Binding a helical face of a DUF1845 protein

A binder to this site on the DUF1845 domain-containing protein from Photobacterium faced a mixed surface. Aliphatic and aromatic side chains lay on neighbouring helices among lysines, glutamates and amides, so covering the hydrocarbon also meant accommodating polar groups that would otherwise be solvated.

The target sequence was: MIKKTHIINEIILHNKRLTTIWQHDYFKSKAIKHIDGLFVFNNIFSVYAYSTRKETSVTVAFARKASEKISNELAELRLFVRAKSQELNTLTDDIELLPFTPSNPQTVAFDREKLTPPNAALVKVFVAIDNYIVELNKARFNGDISPNECEAYRNHAFKQLNIKLNDIHKICINFHQIRKEQLQ

The starting design, a 69-residue minibinder, was: MEELTKEEIKVIKKFLEKIVQKLINKEEATKEDVKKFKKFSRIIIDFFDFDYSEYIKIMDEVKDELKSK

Folding the sequences together gives this model.
């Protein structure tokens, strides 16, 4: 019998630091226990799986609320990125003196079988931040913003991303503490 | 602040009864029991966006129900 291959979903990111935030060991073979996007992706799935159970229980009720809060955190981050993209648009014009092609593509993968609605929202946030970083680089390349401004805007976006990843992880931890208490 | 359904309140009360049981009998409560109560109170307040008065009302109802069994 021919072995079945796993279905893998992939996205392309154009910034090494953003790729590292998704998966801390992407550029290194050594595993480091840190909260990264992939770790949060798996935790979101675990909470969501409990939230879809049909039973009436404490665990399911808290899972539904935790998943709602996770979705709200991701929605807030998407709005933040949209606002930053709009802000950047006010600093640029339609004059493109130098052609710009995004470079340094890194393909990151995730388990398609775990692609629940909040999991998809997390992936979309990473894509949105990547698009913003590409536009920042284009603006710098065309002289619309300075290298220092580009770095500052990029670092601000990364800071907000990391804050939200930690907040979502905390929601997941708190849910599992409730769940474990219900078991004993 | 989102309004809670009667079912959500019932679920919260059921969970709270479990963690409050020993605290009502002070002779049985340990430091660990107090830590557990404080931890889960914070989690519940955060999950359901309770203000202090809403949470206290629920807790008073739980205490009354435990005493009346």
């Amino acid at each position: 019998m021919i072995k079945k291959t796993h279905i893998i979903n992939e996205i392309i990111l154009h910034n090494k630091r953003l790729t590292t935030i998704w998966q801390h060991d992407y550029f290194k073979s050594k595993a480091i226990k840190h909260i990264d996007g992939l770790f949060v992706f798996n935790n979101i799935f675990s909470v969501y799986a409990y939230s879809t159970r049909k039973e009436t229980s404490v665990t399911v009720a808290f899972a539904r609320k935790a998943s709602e809060k996770i979705s709200n955190e991701l929605a807030e981050l998407r709005l933040f990125v949209r606002a930053k993209s709009q802000e950047l648009n006010t600093l640029t014009d339609d004059i493109e003196l130098l052609p710009f092609t995004p470079s340094n593509p890194q393909t990151v993968a995730f388990d398609r079988e775990k692609l629940t609605p909040p999991n998809a929202a997390l992936v979309k946030v990473f894509v949105a931040i990547d698009n913003y970083i590409v536009e920042l680089n284009k603006a710098r390349f065309n002289g619309d913003i300075s290298p220092n401004e580009c770095e500052a805007y990029r670092n601000h976006a990364f800071k907000q991303l990391n804050i939200k990843l930690n907040d979502i992880h905390k929601i997941c931890i708190n849910f599992h503490q409730i769940r474990k208490e219900q078991l004993q | 602040m989102e309004e809670l359904t009667k079912e959500e309140i019932k679920v919260i009360k059921k969970f709270l009864e479990k963690i409050v049981q020993k605290l009502i009998n002070k002779e049985e409560a340990t430091k660990e029991d107090v830590k557990k109560f404080k931890k889960f109170s914070r989690i519940i307040i955060d999950f359901f966006d309770f203000d202090y008065s809403e949470y206290i009302k629920i807790m008073d109802e739980v205490k009354d129900e435990l005493k009346s069994k």

All structures and binding outcomes here were computed, and none was measured. Each variant was compared with the template, the best design up to that point. Residues discussed up to position 50 belong to the binder, and those from 56 onward to the target.

The first variant was p.Glu2His + p.Phe15Tyr + p.Phe48Tyr. Glu2 lay near the like-charged target Glu68, Phe15 in the first helix rested on Val58, Ile178, Glu181 and Gln182, and Phe48 in the second met Phe62 and Lys65. Its predicted binding was judged far worse than the template's. No reliable complex emerged. Burying hydroxyl groups may have been costly, although the edits could not be separated.

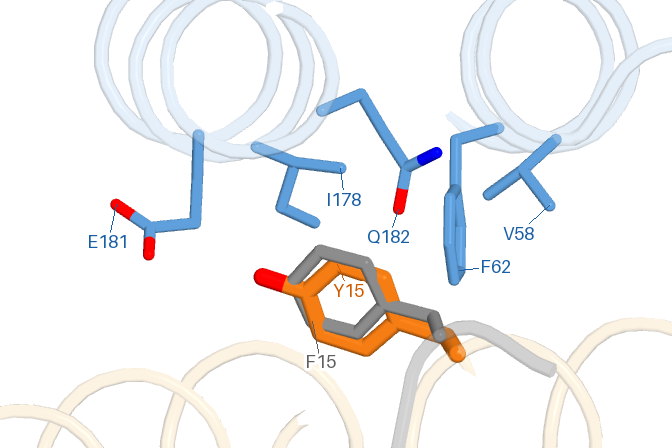
The p.Phe15Tyr edit is shown with the old side chain gray, the new one orange, and target Val58, Phe62, Ile178, Glu181 and Gln182 blue. Only one of the repeated predictions is pictured each time, with dashes for its possible hydrogen bonds; the text follows the consensus of the predictions, so the two can differ.

The edit p.Val11Thr altered a first-helix contact with target Val58 and Ala61. In silico, affinity was on par with the template, which was retained. Threonine kept both partners and also reached Phe62, probably because it closely resembles valine in shape.

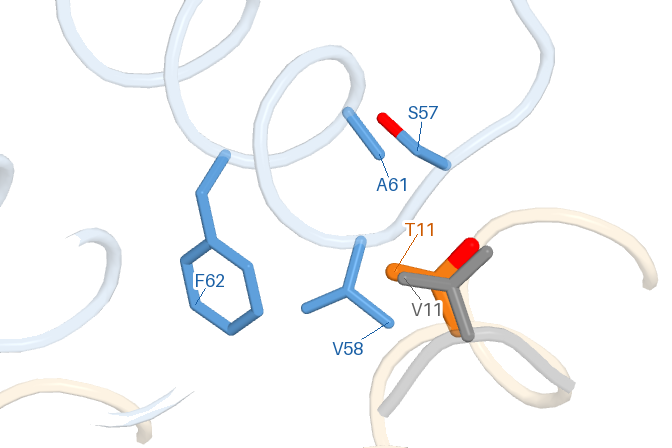
The p.Val11Thr edit is shown beside target Ser57, Val58, Ala61 and Phe62.

In p.Glu2Phe + p.Lys36Arg + p.Phe47His, the Glu2 edit accompanied two in the second helix. Lys36 formed a salt bridge with target Glu181, while Phe47 lay among Phe62, Ala66, Ile171, Asn174, Phe175 and Ile178. The result was a large predicted affinity loss. The binder's placement became uncertain, perhaps because a polar imidazole suited that largely hydrophobic patch poorly.

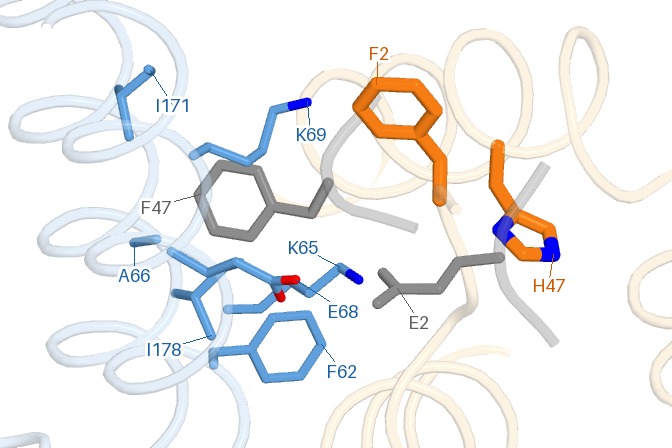
The p.Phe47His and p.Glu2Phe edits are overlaid on the earlier pose, near target Phe62, Glu68, Ile171 and Ile178.

The variant p.Phe15Lys + p.Lys39Asn + p.Ile43Leu changed Phe15, the slight contact of Lys39 with target Gln177, and the seat of Ile43 on Asn174, Gln177 and Ile178. Its computed binding was judged much weaker. No dependable pose was found, and a charge placed against Val58 and Ile178 was one plausible cause.

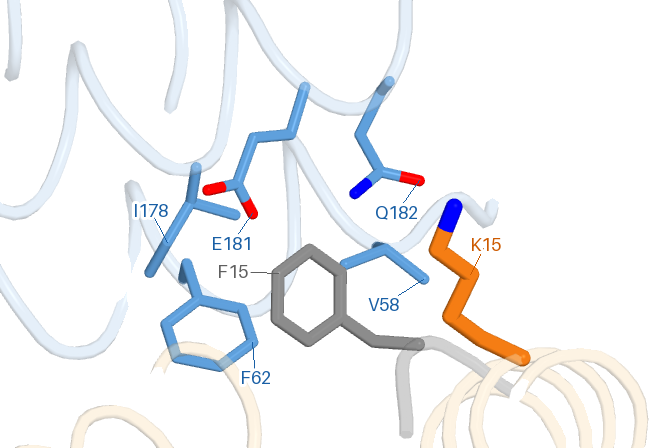
The p.Phe15Lys edit is shown among target Val58, Phe62, Ile178, Glu181 and Gln182.

Next came p.Glu7Arg + p.Ile43Val + p.Phe48Trp. Glu7 only grazed target Thr56, whereas Ile43 leaned on the helix bearing Ile178 and Phe48 on that bearing Phe62. Modelled affinity declined sharply. The complex was again poorly defined; shrinking one hydrophobic residue while enlarging another may have spoiled the fit.

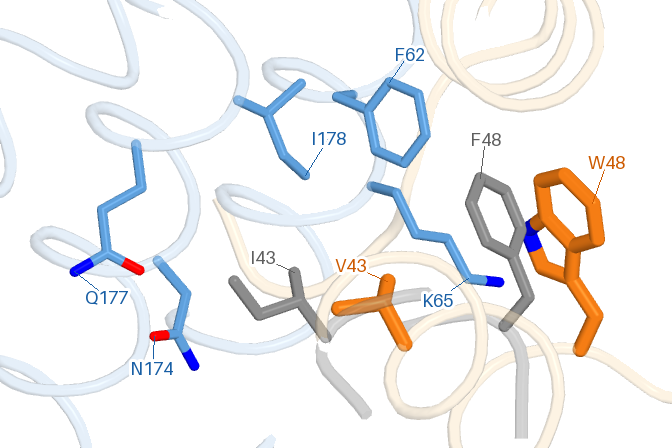
The p.Ile43Val and p.Phe48Trp edits are overlaid on the earlier pose, near target Phe62, Lys65, Asn174, Gln177 and Ile178.

The pair p.Lys14Met + p.Phe48Glu replaced a lysine lying against target Val58 and the ring that met Phe62 and Lys65. A large affinity loss was predicted, with no trustworthy pose. Glutamate could in principle pair with Lys65, but would presumably be a poor cover for Phe62.

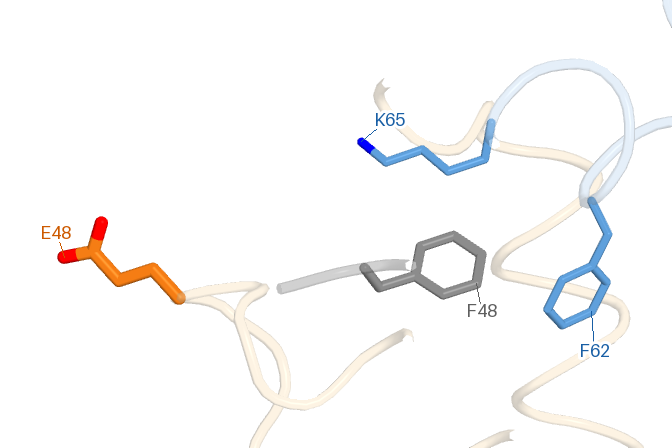
The p.Phe48Glu edit is overlaid on the earlier pose, beside target Phe62 and Lys65.

In p.Val34Ile + p.Phe47Met + p.Phe50Leu, only Phe47, in the patch around target Phe62 and Phe175, had made steady contact. Predicted binding was judged better, and this variant became the template. Met47 touched Phe62, Asn174 and Ile178, and binder Glu8 gained a salt bridge to Lys65 while approaching the like-charged Glu68. A flexible hydrophobic chain may have let the helices settle, though Ile34 and Leu50, still outside the interface, could have contributed.

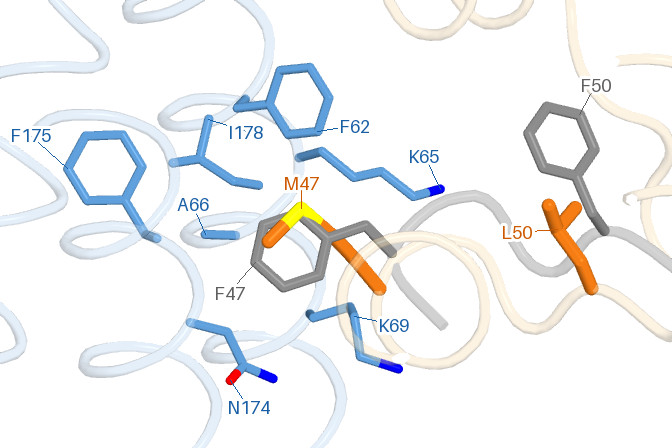
The p.Phe47Met and p.Phe50Leu edits are shown with target Phe62, Asn174, Phe175 and Ile178.

The edit p.Val11Ala shortened a side chain that now touched target Val58, Ala61 and Phe62. In silico, affinity improved, and the edit was carried forward. Alanine retained only Phe62, while binder Ile19 and Lys18 gained contacts with Glu181. Since the valine-sized threonine had made little difference, reduced bulk may have allowed the first helix to seat better.

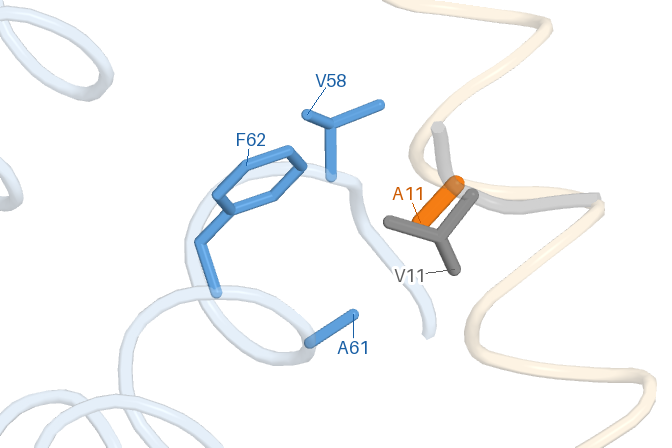
The p.Val11Ala edit is shown against target Val58, Ala61 and Phe62.

The variant p.Asn25Asp + p.Ala29Ile changed the end of the first helix and the following loop, where neither residue consistently touched the target. The outcome was a predicted affinity gain, and both edits joined the template. The new residues also stayed clear, but binder Lys22 gained a salt bridge to Glu181 and Lys39 settled against Gln177. Any effect was presumably indirect, and the contacts did not reveal its origin.

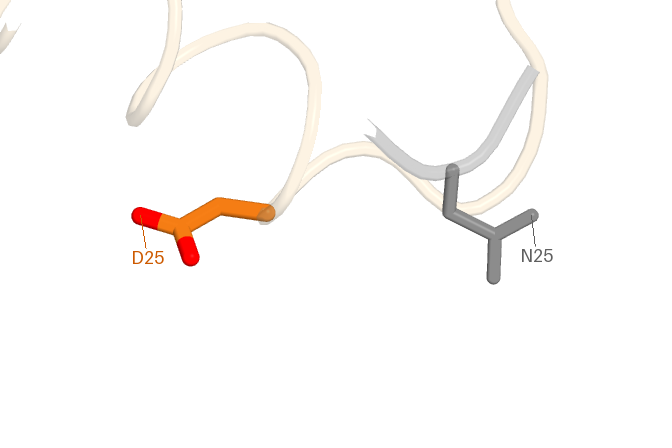
The p.Asn25Asp edit is shown with the old binder overlaid on the new pose and no target residue close enough to draw.

The combination p.Glu8Arg + p.Phe40Tyr + p.Met47Ile altered the salt bridge to target Lys65, a second-helix ring lying on Gln177, Ile178 and Glu181, and the methionine now touching Phe62, Asn174 and Phe175. Its computed binding was judged far worse. Tyr40 hydrogen-bonded to Glu181, but Arg8 merely brushed Thr56, and Ile47 lay against Ala61, Phe62 and Lys65. Losing the ion pair and leaving Phe175 probably outweighed the new bond.

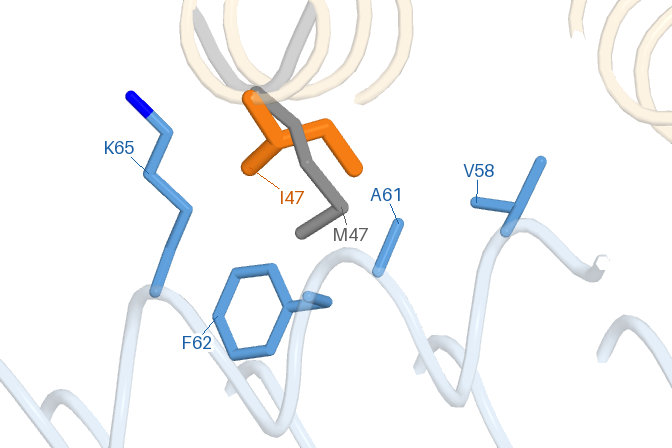
The p.Met47Ile edit is shown with the old binder overlaid on the new pose, near target Val58, Ala61, Phe62 and Lys65.

The edit p.Ile19Ser replaced a first-helix residue in marginal contact with target Glu181. Modelled affinity fell steeply. Serine made no lasting contact, and the distant salt bridges from binder Glu7 to Arg64 and Glu8 to Lys65 disappeared. Isoleucine may therefore have supported the binder's own helical packing.

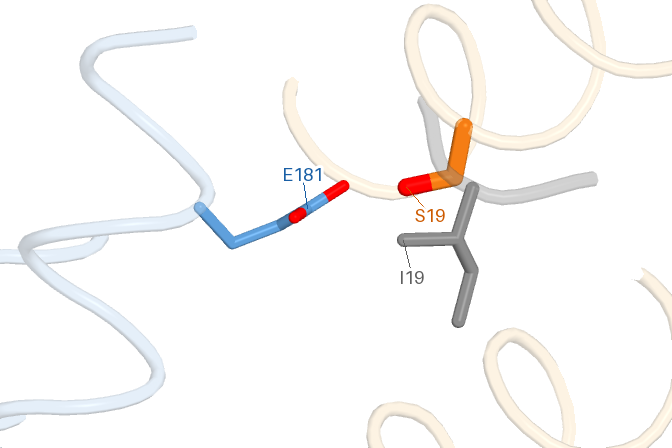
The p.Ile19Ser edit is shown near target Glu181.

The edit p.Glu8Gln neutralized the carboxylate that paired with target Lys65 and lay near Glu68. An affinity loss was predicted. Glutamine only skimmed Ala61 and Lys65, and the neighbouring bridge from Glu7 to Arg64 was lost too. Attraction to Lys65 apparently mattered more than repulsion from Glu68.

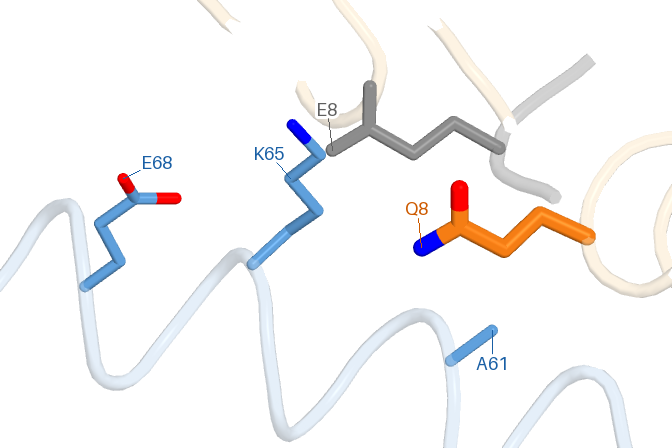
The p.Glu8Gln edit is shown beside target Ala61, Lys65 and Glu68.

The edit p.Lys18Gly removed a side chain that hydrogen-bonded to the backbone of target Gln182 and Gln184. Predicted binding was judged about equivalent, and the template stood. Glycine made no steady contact, and the Glu7 bridge again lapsed. Hydrogen bonds at the target's exposed terminus may have offered little advantage over solvation.

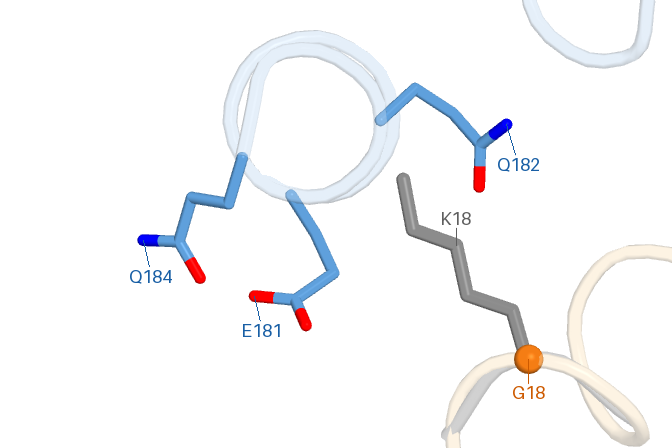
The p.Lys18Gly edit is shown near target Glu181, Gln182 and Gln184.

The variant p.Glu8Tyr + p.Phe40Ile + p.Met47Gln revisited the residues facing target Lys65, Ile178 and Phe62, respectively. In silico, affinity declined greatly. Tyr8 lay on Lys65 without an ion pair, Ile40 retained only Glu181, and Gln47 hydrogen-bonded to the Ile171 backbone but left Phe62 and Phe175. The polar bond seemingly could not repay the lost charge pairing and hydrophobic cover.

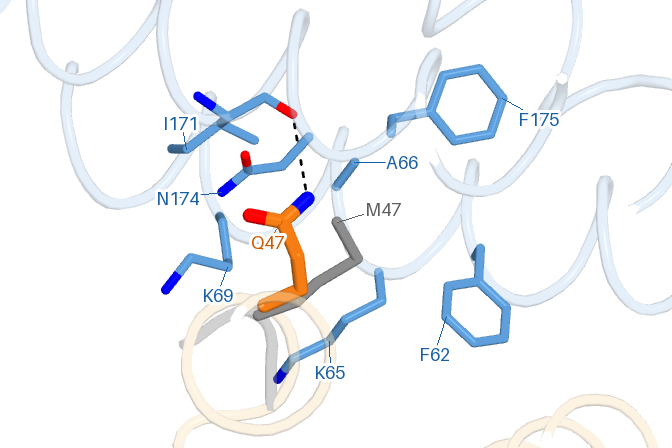
The p.Met47Gln edit is shown among target Phe62, Ile171, Asn174 and Phe175.

In p.Ile12Gln + p.Asp46Asn, the old isoleucine lightly touched target Phe62 and the aspartate made a backbone hydrogen bond to Lys69. A large affinity loss was predicted. Neither replacement held a contact, and the binder shifted, losing the Glu8 bridge and the contacts of Ala11 with Phe62 and Phe15 with Val58. Weaker internal packing or the missing negative charge could have been responsible.

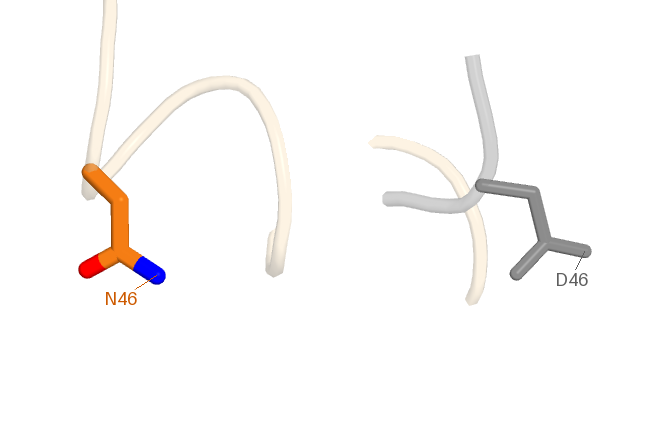
The p.Asp46Asn edit is shown with the old binder overlaid on the new pose and no target residue close enough to draw.

The variant p.Lys36Arg + p.Ile43Leu + p.Met47Phe changed a salt bridge to target Glu181, the isoleucine on Asn174, Gln177 and Ile178, and the methionine against Phe62, Asn174 and Phe175. Its computed binding was judged far worse. Arg36 kept the bridge and the restored Phe47 made broad contact, but Leu43 and binder Phe40 both lost Ile178. The altered shapes may have lifted the helix from that residue.

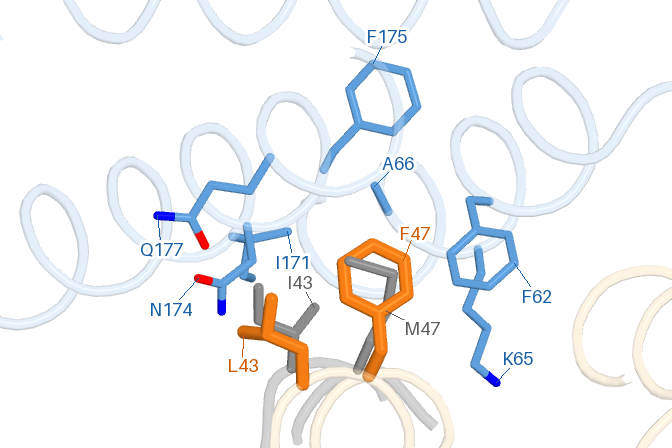
The p.Met47Phe and p.Ile43Leu edits are shown with target Phe62, Lys65, Asn174, Phe175 and Gln177.

The best design carried p.Val11Ala + p.Asn25Asp + p.Ala29Ile + p.Val34Ile + p.Phe47Met + p.Phe50Leu. It was predicted to bind far better than the starting design, through a confidently modelled interface.

Its sequence was: MEELTKEEIKAIKKFLEKIVQKLIDKEEITKEDIKKFKKFSRIIIDMFDLDYSEYIKIMDEVKDELKSK

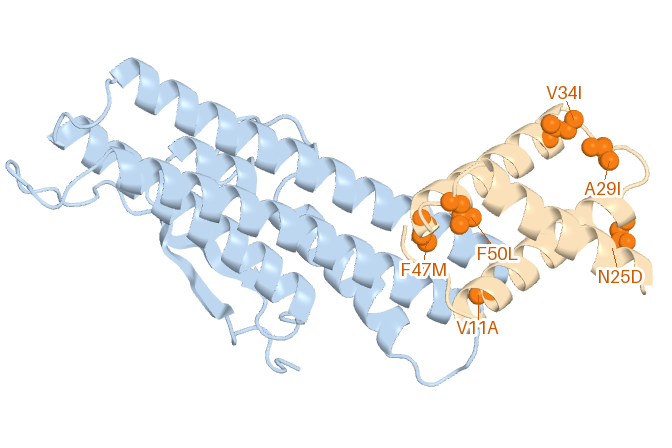
The final complex is shown with the target pale blue, the binder pale orange, and side chains differing from the start as orange spheres.

Overall, the predictions favored hydrophobic cover for target Val58, Phe62, Phe175 and Ile178, supplied by binder Phe15, Phe40, Ile43, Ile44, Met47 and Phe48, with a small alanine at position 11. Around this centre they favored complementary charges, most clearly Glu8 against Lys65; the best design also paired Glu7 with Arg64, Asp49 with Lys69, and Lys22 and Lys36 with Glu181. The Lys18 side chain appeared dispensable. The predictions disfavored neutralizing Glu8 or replacing Ile19 with serine. Variants that added polarity to the central hydrophobic residues or reshaped Ile43 also fared badly, although those edits were only ever tested in combination.